# A nanobody against the metallo-beta-lactamase domain-containing protein of *Ligilactobacillus agilis*

The target is a metallo-beta-lactamase domain-containing protein from *Ligilactobacillus agilis*, possibly one domain of it. Both chains are numbered sequentially as shown.

Target: MSQKNITIKPYFVSHQNVVNTGYTLTTNNGLKVLYASDLDHVFQSNPAQKQTSLPLNYGPQGQPQPLTENEKFNIMFLEANYDRDILNKVLLTDPNNAHAKGNQRHISEQETWKYLQYSLHPQGIFIPLHASKEFGTLCQDLT

Starting nanobody: DVQLQASGGGSVQAGGSLRLSCVASQNVLNLVLMGWYRQVPGSQRERVALIVGRSIFYAGSVEGRFTISRDNAKNSIYLQMNNLKPEDSAVYYCRAFYDDFYWGQGTQVTVSS

Here is the predicted structure of the unmutated complex.
Amino acid sequence: MSQKNITIKPYFVSHQNVVNTGYTLTTNNGLKVLYASDLDHVFQSNPAQKQTSLPLNYGPQGQPQPLTENEKFNIMFLEANYDRDILNKVLLTDPNNAHAKGNQRHISEQETWKYLQYSLHPQGIFIPLHASKEFGTLCQDLT
Amino acid sequence: DVQLQASGGGSVQAGGSLRLSCVASQNVLNLVLMGWYRQVPGSQRERVALIVGRSIFYAGSVEGRFTISRDNAKNSIYLQMNNLKPEDSAVYYCRAFYDDFYWGQGTQVTVSS
Repeated sequence: MSQKNITIKPYFVSHQNVVNTGYTLTTNNGLKVLYASDLDHVFQSNPAQKQTSLPLNYGPQGQPQPLTENEKFNIMFLEANYDRDILNKVLLTDPNNAHAKGNQRHISEQETWKYLQYSLHPQGIFIPLHASKEFGTLCQDLT
Repeated sequence: DVQLQASGGGSVQAGGSLRLSCVASQNVLNLVLMGWYRQVPGSQRERVALIVGRSIFYAGSVEGRFTISRDNAKNSIYLQMNNLKPEDSAVYYCRAFYDDFYWGQGTQVTVSS
């Protein structure tokens, strides 16, 4: 049977101290896709646990660096759950709000934007996952 | 650093049109996220339109009436606002992300009934 020209590589992400799985897909002609959901951080929180971070380059002092042109993704399905300022305002007035605390366990839109700058091809397509209707800015009623 | 300069606000009758412009100091093609936000006094800034790579997101209240676009040759983004309504009156801000978020100065849009 002729093989599809697709390579799929799993990687692990962190979510509430549980390892979760994201995926990258690369075709032989270089189309790159990222899918990652249910994660609580984008940038490395523990340098020794690089398996739990999204694809990223690092400089000599451990600082985040952009992916190279050939490494950047053409399509990214990535979590963009809540706006940090909206969520923080709710938590200032209601620190025990269960919905806000639940969303806090996901990544913020601001974290997603920072990662997209490093990782999305300028002509790439971003598709938000798990956008919060209550605390996010990207949820729309129409599909 | 990214510097943003917004223009094109003004007063218009309901049903009218305006075009906002925002000139960026960086090549617009290299910016992943650019967009327009608006604010009425006493409220938070709300997203009106956002470009992320080739993806475009609109607020539901403006979809079909507003169109965001970019012109890389002029390092600019635009917001074409058609069929304006009094509830569209606000200060409009452009925004970009490069290594942090940057805001342009606001431009006032006033729609009279």

Every structure and every change in binding described here is computed by a structure prediction model, not measured.

## 1. V32H and V52L

Val32, in CDR1 of the binder, packs against Leu116 and Gln117 of the target; Val52, in CDR2, packs against target Phe126. This round makes the first histidine and the second leucine. The pair is expected to be a much weaker binder, and the starting design stays the best design so far. The model no longer places the binder with confidence, so there are no new contacts to read. A polar ring at position 32 may suit target Leu116 poorly, but either substitution could be responsible.

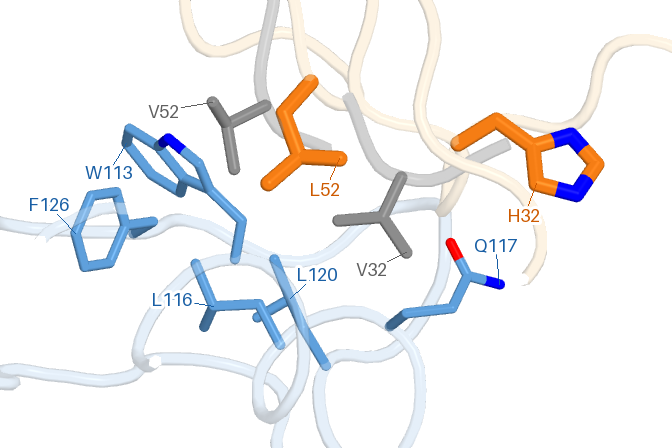
V32H and V52L laid onto the earlier design's pose, near target Trp113, Leu116, Gln117, Leu120 and Phe126; old side chains are gray, new ones orange and target residues blue. In every panel, a dashed line is a polar contact in that particular model; the text goes by what most predictions agree on, which may be fewer bonds.

## 2. L33G and S55G

Leu33 in CDR1 packs on target Trp113, and the side chain of Ser55 in CDR2 hydrogen-bonds to the backbone of target Phe126. Both become glycine. Computed binding goes down sharply, and neither substitution is kept. The predicted placement is lost. Glycine has no side chain to supply either contact, which probably explains much of the drop, though the two losses can't be separated.

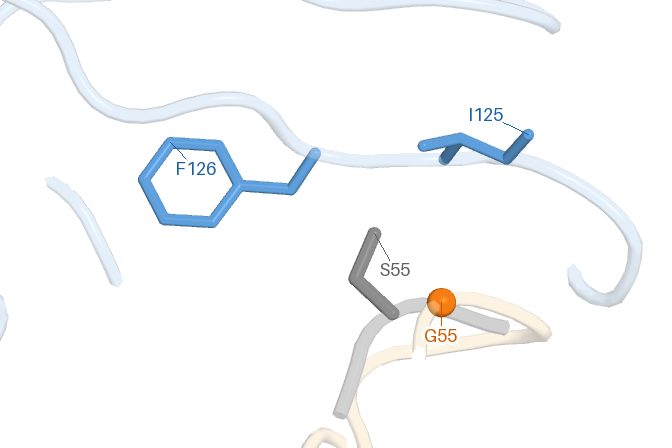
S55G beside target Ile125 and Phe126.

## 3. V32S and V52L

Position 32 changes again, now to serine, alongside the same leucine at 52. The valines being replaced still cover target Leu116 and Gln117 (Val32) and target Phe126 (Val52). The result is a far poorer predicted binder, so the starting design stands. Again no reliable pose emerges. Serine is small and polar, and likely gives Leu116 less nonpolar cover than valine; the shared V52L is an equally plausible culprit.

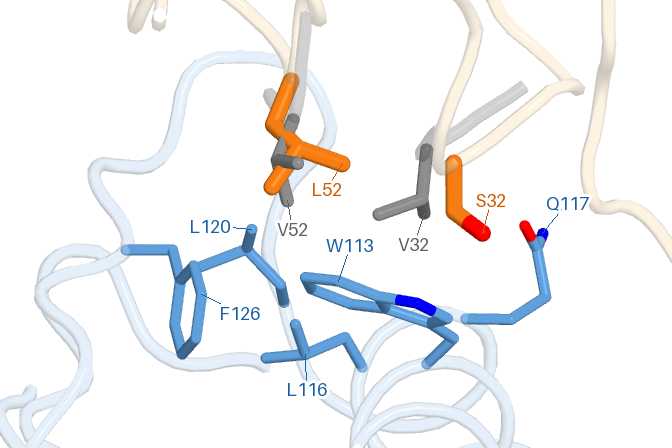
V32S and V52L laid onto the earlier design's pose, with target Trp113, Leu116, Gln117, Leu120 and Phe126.

## 4. V52T and S55D

Both substitutions fall in CDR2, next to target Phe126: Val52 packs on its ring, and Ser55 bonds to its backbone. Threonine replaces the first and aspartate the second. This variant is expected to be a much weaker binder and is dropped. Its placement is too uncertain to interpret. Threonine is about valine's size but more polar, and aspartate brings a negative charge; either could disturb this largely nonpolar spot.

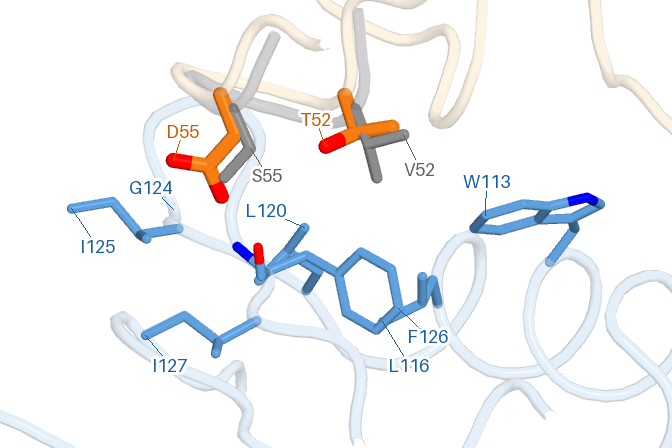
V52T and S55D laid onto the earlier design's pose, with target Trp113, Leu116, Leu120, Gly124, Ile125, Phe126 and Ile127.

## 5. G53S and F97W

Gly53 in CDR2 lies at the margin of target Leu120, Pro122 and Gly124, making little contact. Phe97 in CDR3 packs on target Lys114 and Gln117. They become serine and tryptophan. Computed binding drops by a large margin, and the best design so far is unchanged. The model finds no dependable pose. Both new side chains are bigger than the old ones, so crowding is a reasonable guess, but which one matters is unknown.

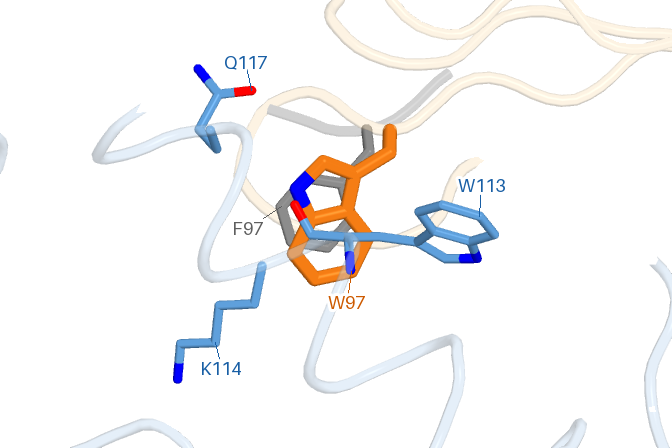
F97W near target Trp113, Lys114 and Gln117.

## 6. V52L and Y98F

V52L returns, this time with Y98F in CDR3. Val52 packs on target Phe126, while Tyr98 only grazes target Gln117. The pair is a far poorer predicted binder, and the starting design is retained. Once more the complex has no trustworthy placement. Y98F removes just a hydroxyl from a marginal contact, so the longer leucine may be the heavier burden, though this round doesn't isolate it.

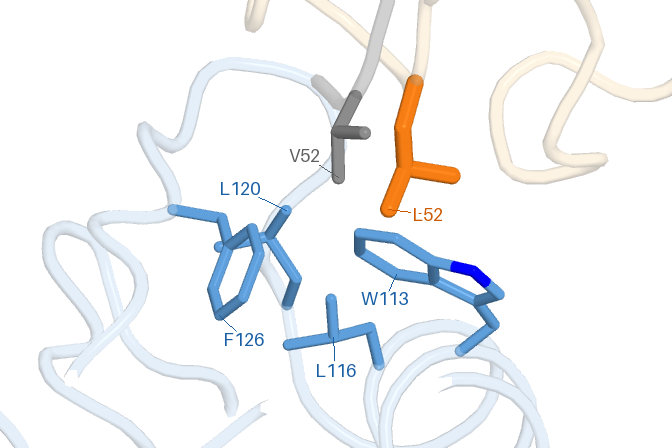
V52L with target Trp113, Leu116, Leu120 and Phe126.

## 7. R54G and F101Y

Arg54 in CDR2 packs on target Gln123 and Ile125, and its backbone pairs with that of target Gly124. Phe101 in CDR3 packs on target Gln110 and Trp113. Here the arginine becomes glycine and the phenylalanine tyrosine. Computed binding goes up, and both substitutions are carried forward in a new best design so far.

Gly54 keeps the backbone pairing without the long side chain. Tyr101 keeps its packing and adds a hydrogen bond to Trp113, which its hydroxyl makes possible and which may account for part of the gain. Phe97 now also reaches target Gln110, while Leu50 lets go of Trp113.

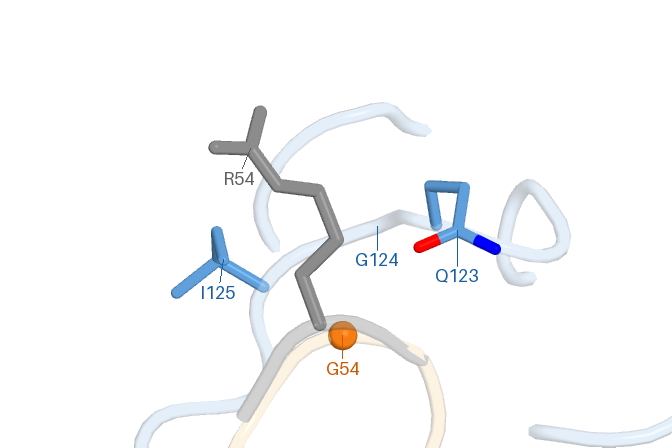
R54G beside target Gln123, Gly124 and Ile125.

## 8. F97H and Y98F

In the new best design, Phe97 packs on target Gln110, Trp113 and Lys114, and Tyr98 packs on target Gln117. They become histidine and phenylalanine. The variant is expected to be a weaker binder, so neither substitution stays.

The whole binder shifts. His97 only skims Gln117, Phe98 moves onto Trp113, and Tyr101 loses all its listed contacts. Arg47 gains a hydrogen bond and packing at target Thr137, and Leu50 returns to Trp113. Histidine is more polar than phenylalanine and probably a weaker anchor here, though Y98F may contribute.

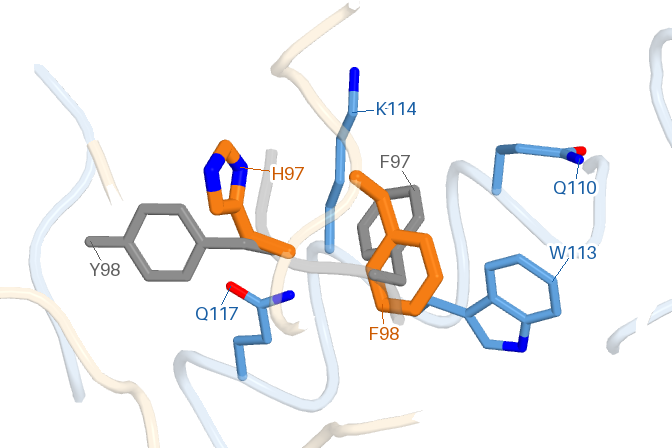
F97H and Y98F with target Gln110, Trp113, Lys114 and Gln117.

## 9. L33K, L50A, F57P and Y101Q

Four positions change at once. Leu33 packs on target Trp113; Leu50 sits loosely near target Leu138; Phe57 packs on target Phe126 and Pro128; Tyr101 packs on Gln110 and Trp113 and hydrogen-bonds to the latter. Computed binding falls heavily, leaving the design from round 7 in place. No confident complex remains. Two aromatic rings disappear and a charge arrives opposite a tryptophan, so a broad loss of nonpolar packing is likely, with no single substitution to blame.

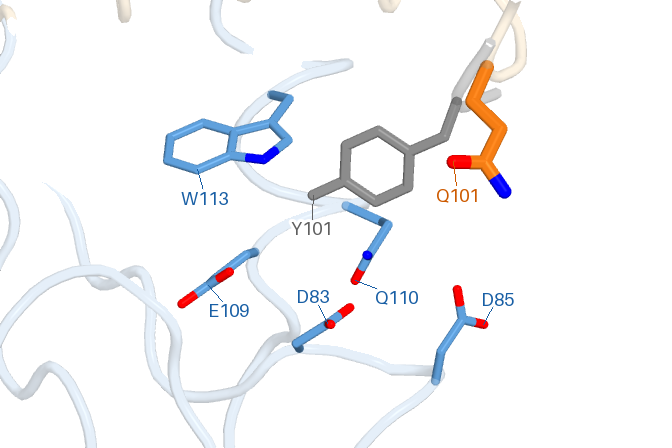
Y101Q with target Asp83, Asp85, Glu109, Gln110 and Trp113.

## 10. V32P and L33A

Two CDR1 neighbors change: Val32, which packs on target Trp113, Leu116 and Gln117, becomes proline, and Leu33, which packs on Trp113, becomes alanine. Predicted binding is essentially unchanged, and the best design so far stays as it was.

Pro32 and Ala33 preserve all of those contacts. Elsewhere, Arg95 forms a salt bridge with target Asp83, and the backbone of Asp99 bonds to target Gln117. Both replacements are still nonpolar, which may be why the site tolerates them together.

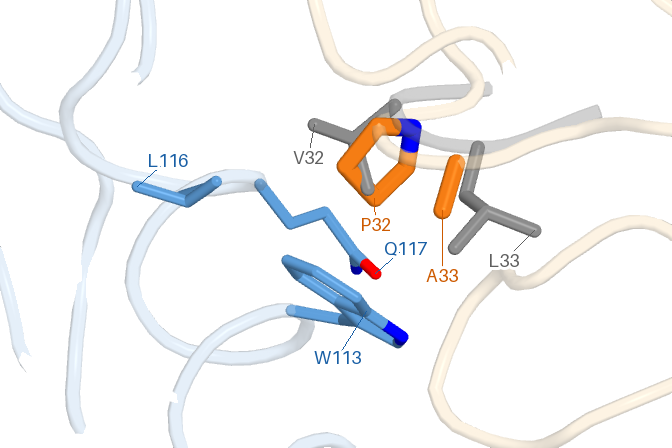
V32P and L33A with target Trp113, Leu116 and Gln117.

## 11. Y98F and Y101A

Tyr98 packs on target Gln117; Tyr101 packs on Gln110 and Trp113 and hydrogen-bonds to Trp113. The first loses its hydroxyl, the second nearly its whole side chain. This is a poorer predicted binder, and it is set aside.

The pose shifts. Ala101 has no steady contact, Phe98 merely brushes Gln117, and Phe97 leaves Gln110 and Trp113. Val32 trades target Leu116 for Leu120, while Leu50 gains Trp113 and Phe57 gains Leu138. These new contacts apparently don't make up for the lost aromatic packing.

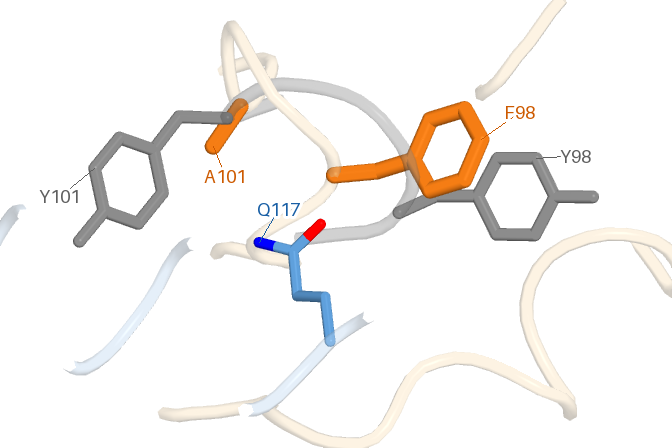
Y98F and Y101A, with the old binder laid onto the new pose, near target Gln117.

## 12. Y58I and Y101I

Tyr58, in CDR2, is a glancing neighbor of target Asp141. Tyr101 has its packing on Gln110 and Trp113 and its hydrogen bond to Trp113. Both become isoleucine. Computed binding goes down, and the round 7 design holds. Ile101 still touches Gln110 but loses Trp113 entirely, and Ile58 has no steady contact. Isoleucine has neither ring nor hydroxyl, which fits the lost Trp113 contacts, although Y58I may share the cost.

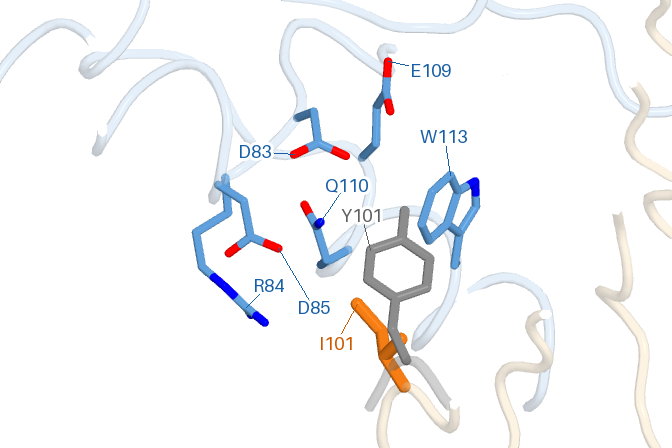
Y101I with target Asp83, Arg84, Asp85, Glu109, Gln110 and Trp113.

## 13. N30Y and D99S

Asn30 in CDR1 hovers near target Gln117, and Asp99 in CDR3 near target Lys114, neither with much contact. They become tyrosine and serine. The prediction barely moves, so the substitutions aren't carried forward. Tyr30 now packs on target Pro122, and the backbone of Ser99 hydrogen-bonds to Gln117. The contacts don't explain why these additions bring no gain; losing a negative charge near Lys114 could offset them.

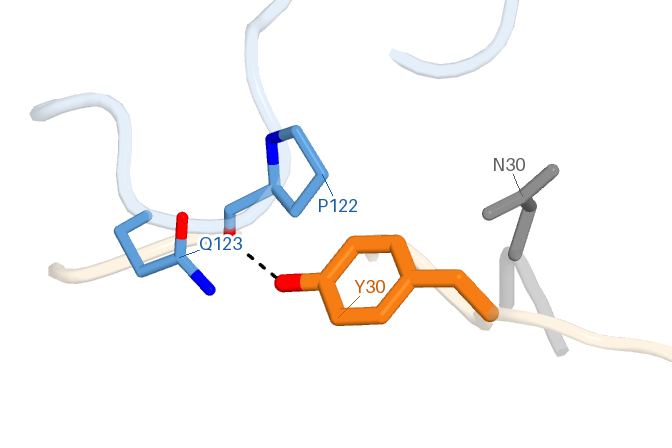
N30Y beside target Pro122 and Gln123.

## 14. L50F and V52L

Leu50 lies loosely against target Leu138, and Val52 packs on target Trp113 and Phe126. They become phenylalanine and leucine. This pair is expected to be a weaker binder, and the best design so far remains. The two altered residues keep their contacts, but Phe57 loses both of its own, with target Phe126 and Pro128. The added bulk in CDR2 may push Phe57 away; which substitution does so is unclear.

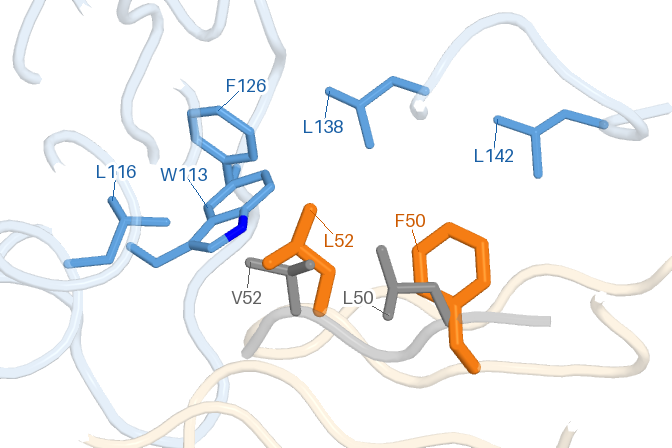
L50F and V52L with target Trp113, Leu116, Phe126, Leu138 and Leu142.

## 15. L33Q, V52M, F57N and Y101M

The old residues all pack: Leu33 on target Trp113, Val52 on Trp113 and Phe126, Phe57 on Phe126 and Pro128, and Tyr101 on Gln110 and Trp113, with its hydrogen bond to Trp113. The replacements are glutamine, methionine, asparagine and methionine. The result is a much poorer predicted binder and is discarded. The model can't settle the complex. Polar side chains at 33 and 57 and two lost rings plausibly weaken the nonpolar contact, but the shares are unknown.

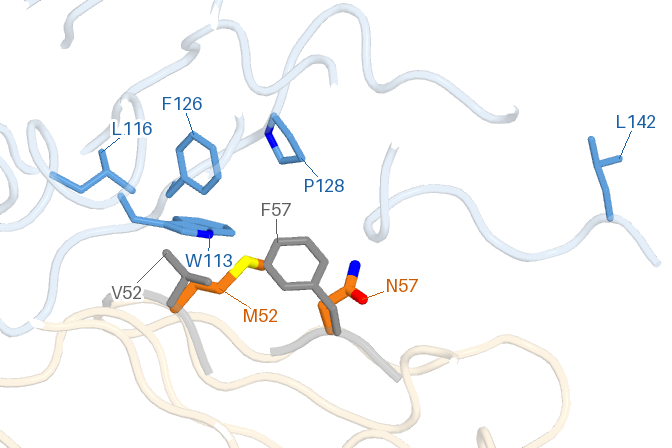
V52M and F57N with target Trp113, Leu116, Phe126, Pro128 and Leu142.

## 16. Y58F, A59Y, F97N and Y101F

Tyr58 and Ala59 sit at the fringe of target Asp141. Phe97 packs on target Gln110, Trp113 and Lys114, and Tyr101 on Gln110 and Trp113, with a hydrogen bond to Trp113. Computed binding drops steeply, and none of the four is kept.

There are gains: Tyr59 packs on target Thr137 and its side chain bonds to the backbone there, Arg47 also packs on Thr137, and Phe57 reaches Leu138. But Asn97 hardly contacts Trp113 or Gln117, Phe101 keeps only packing on Trp113, and Phe58 just nears Gln140. Replacing an aromatic with a small polar residue at 97 is a likely major cost, though not an isolated one.

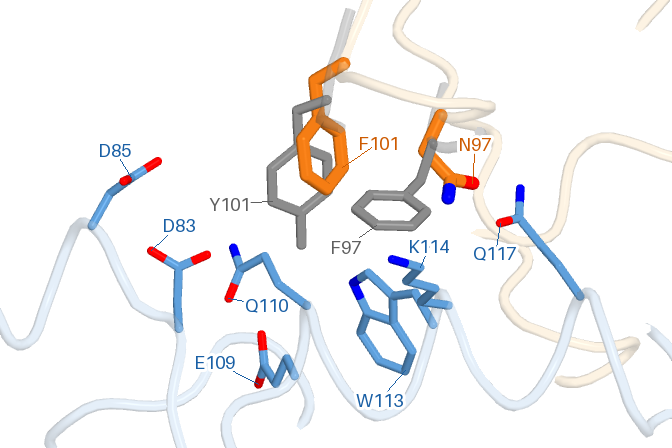
F97N and Y101F with target Asp83, Asp85, Glu109, Gln110, Trp113, Lys114 and Gln117.

## 17. L31I, V32P, V52I and D99N

Leu31 has no steady target contact. Val32 packs on target Trp113, Leu116 and Gln117, Val52 on Trp113 and Phe126, and Asp99 barely meets Lys114. The variant is a better predicted binder, and all four substitutions join the best design so far.

Pro32 keeps Leu116 and Gln117 but gives up Trp113; Ile52 holds both its partners; Ile31 still touches nothing steadily. Asn99 makes two hydrogen bonds to Gln117, one through its backbone. Nearby, Leu29 packs on target Pro122, and the side chain of Arg70 bonds to that residue's backbone. Asparagine's uncharged amide suits glutamine well, a plausible part of the gain, but the four aren't separated.

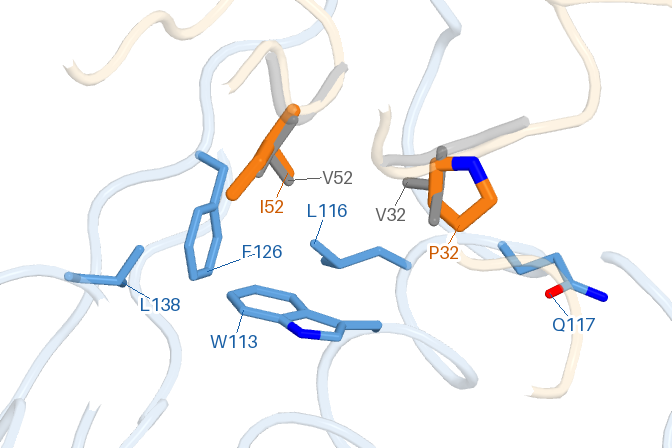
V32P and V52I with target Trp113, Leu116, Gln117, Phe126 and Leu138.

## The final design

The overall best is the round 17 design, which carries R54G, F101Y, L31I, V32P, V52I and D99N. It is predicted to bind far better than the starting nanobody.

Final nanobody: DVQLQASGGGSVQAGGSLRLSCVASQNVLNIPLMGWYRQVPGSQRERVALIIGGSIFYAGSVEGRFTISRDNAKNSIYLQMNNLKPEDSAVYYCRAFYNDYYWGQGTQVTVSS

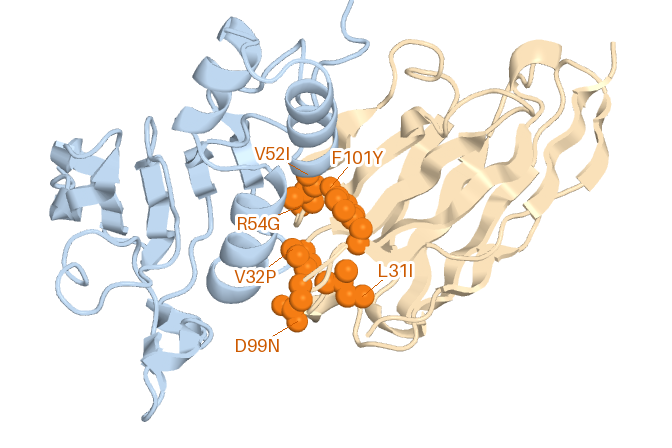
The whole final complex, with the target pale blue, the binder pale orange and the side chains that differ from the start shown as orange spheres.

## What this target wants from a binder

The predictions favor a nonpolar, partly aromatic binder surface over target Trp113, Leu116, Phe126 and Pro128, edged with well-placed hydrogen bonds.

In CDR3, position 101 favors tyrosine, which combines a ring with a hydrogen bond to Trp113; alanine, isoleucine, glutamine, methionine and a return to phenylalanine all appear in losing rounds. Position 97 favors phenylalanine, since tryptophan, histidine and asparagine all lose in company. Tyr98 is best left alone: Y98F loses three times, always with a partner. At 99, asparagine looks useful for reaching Gln117, while serine is neutral alongside N30Y.

In CDR1, position 32 accepts valine or proline, and polar replacements fail, though only beside V52L. Position 33 favors a nonpolar residue: leucine stays, alanine is tolerated with V32P, and glycine, lysine and glutamine fall in losing sets.

In CDR2, position 52 suits valine or isoleucine. Leucine loses in all four of its rounds, never alone, and threonine and methionine also sit in failed combinations. Ser55 and Phe57 appear worth keeping, for a hydrogen bond to Phe126 and for packing on Phe126 and Pro128. Glycine works at 54, where the backbone pairing with Gly124 survives.

What to avoid, with the doubt that shared rounds impose, is polar or charged side chains facing the nonpolar patch, added bulk in CDR2, and loss of the rings at 57, 97 and 101.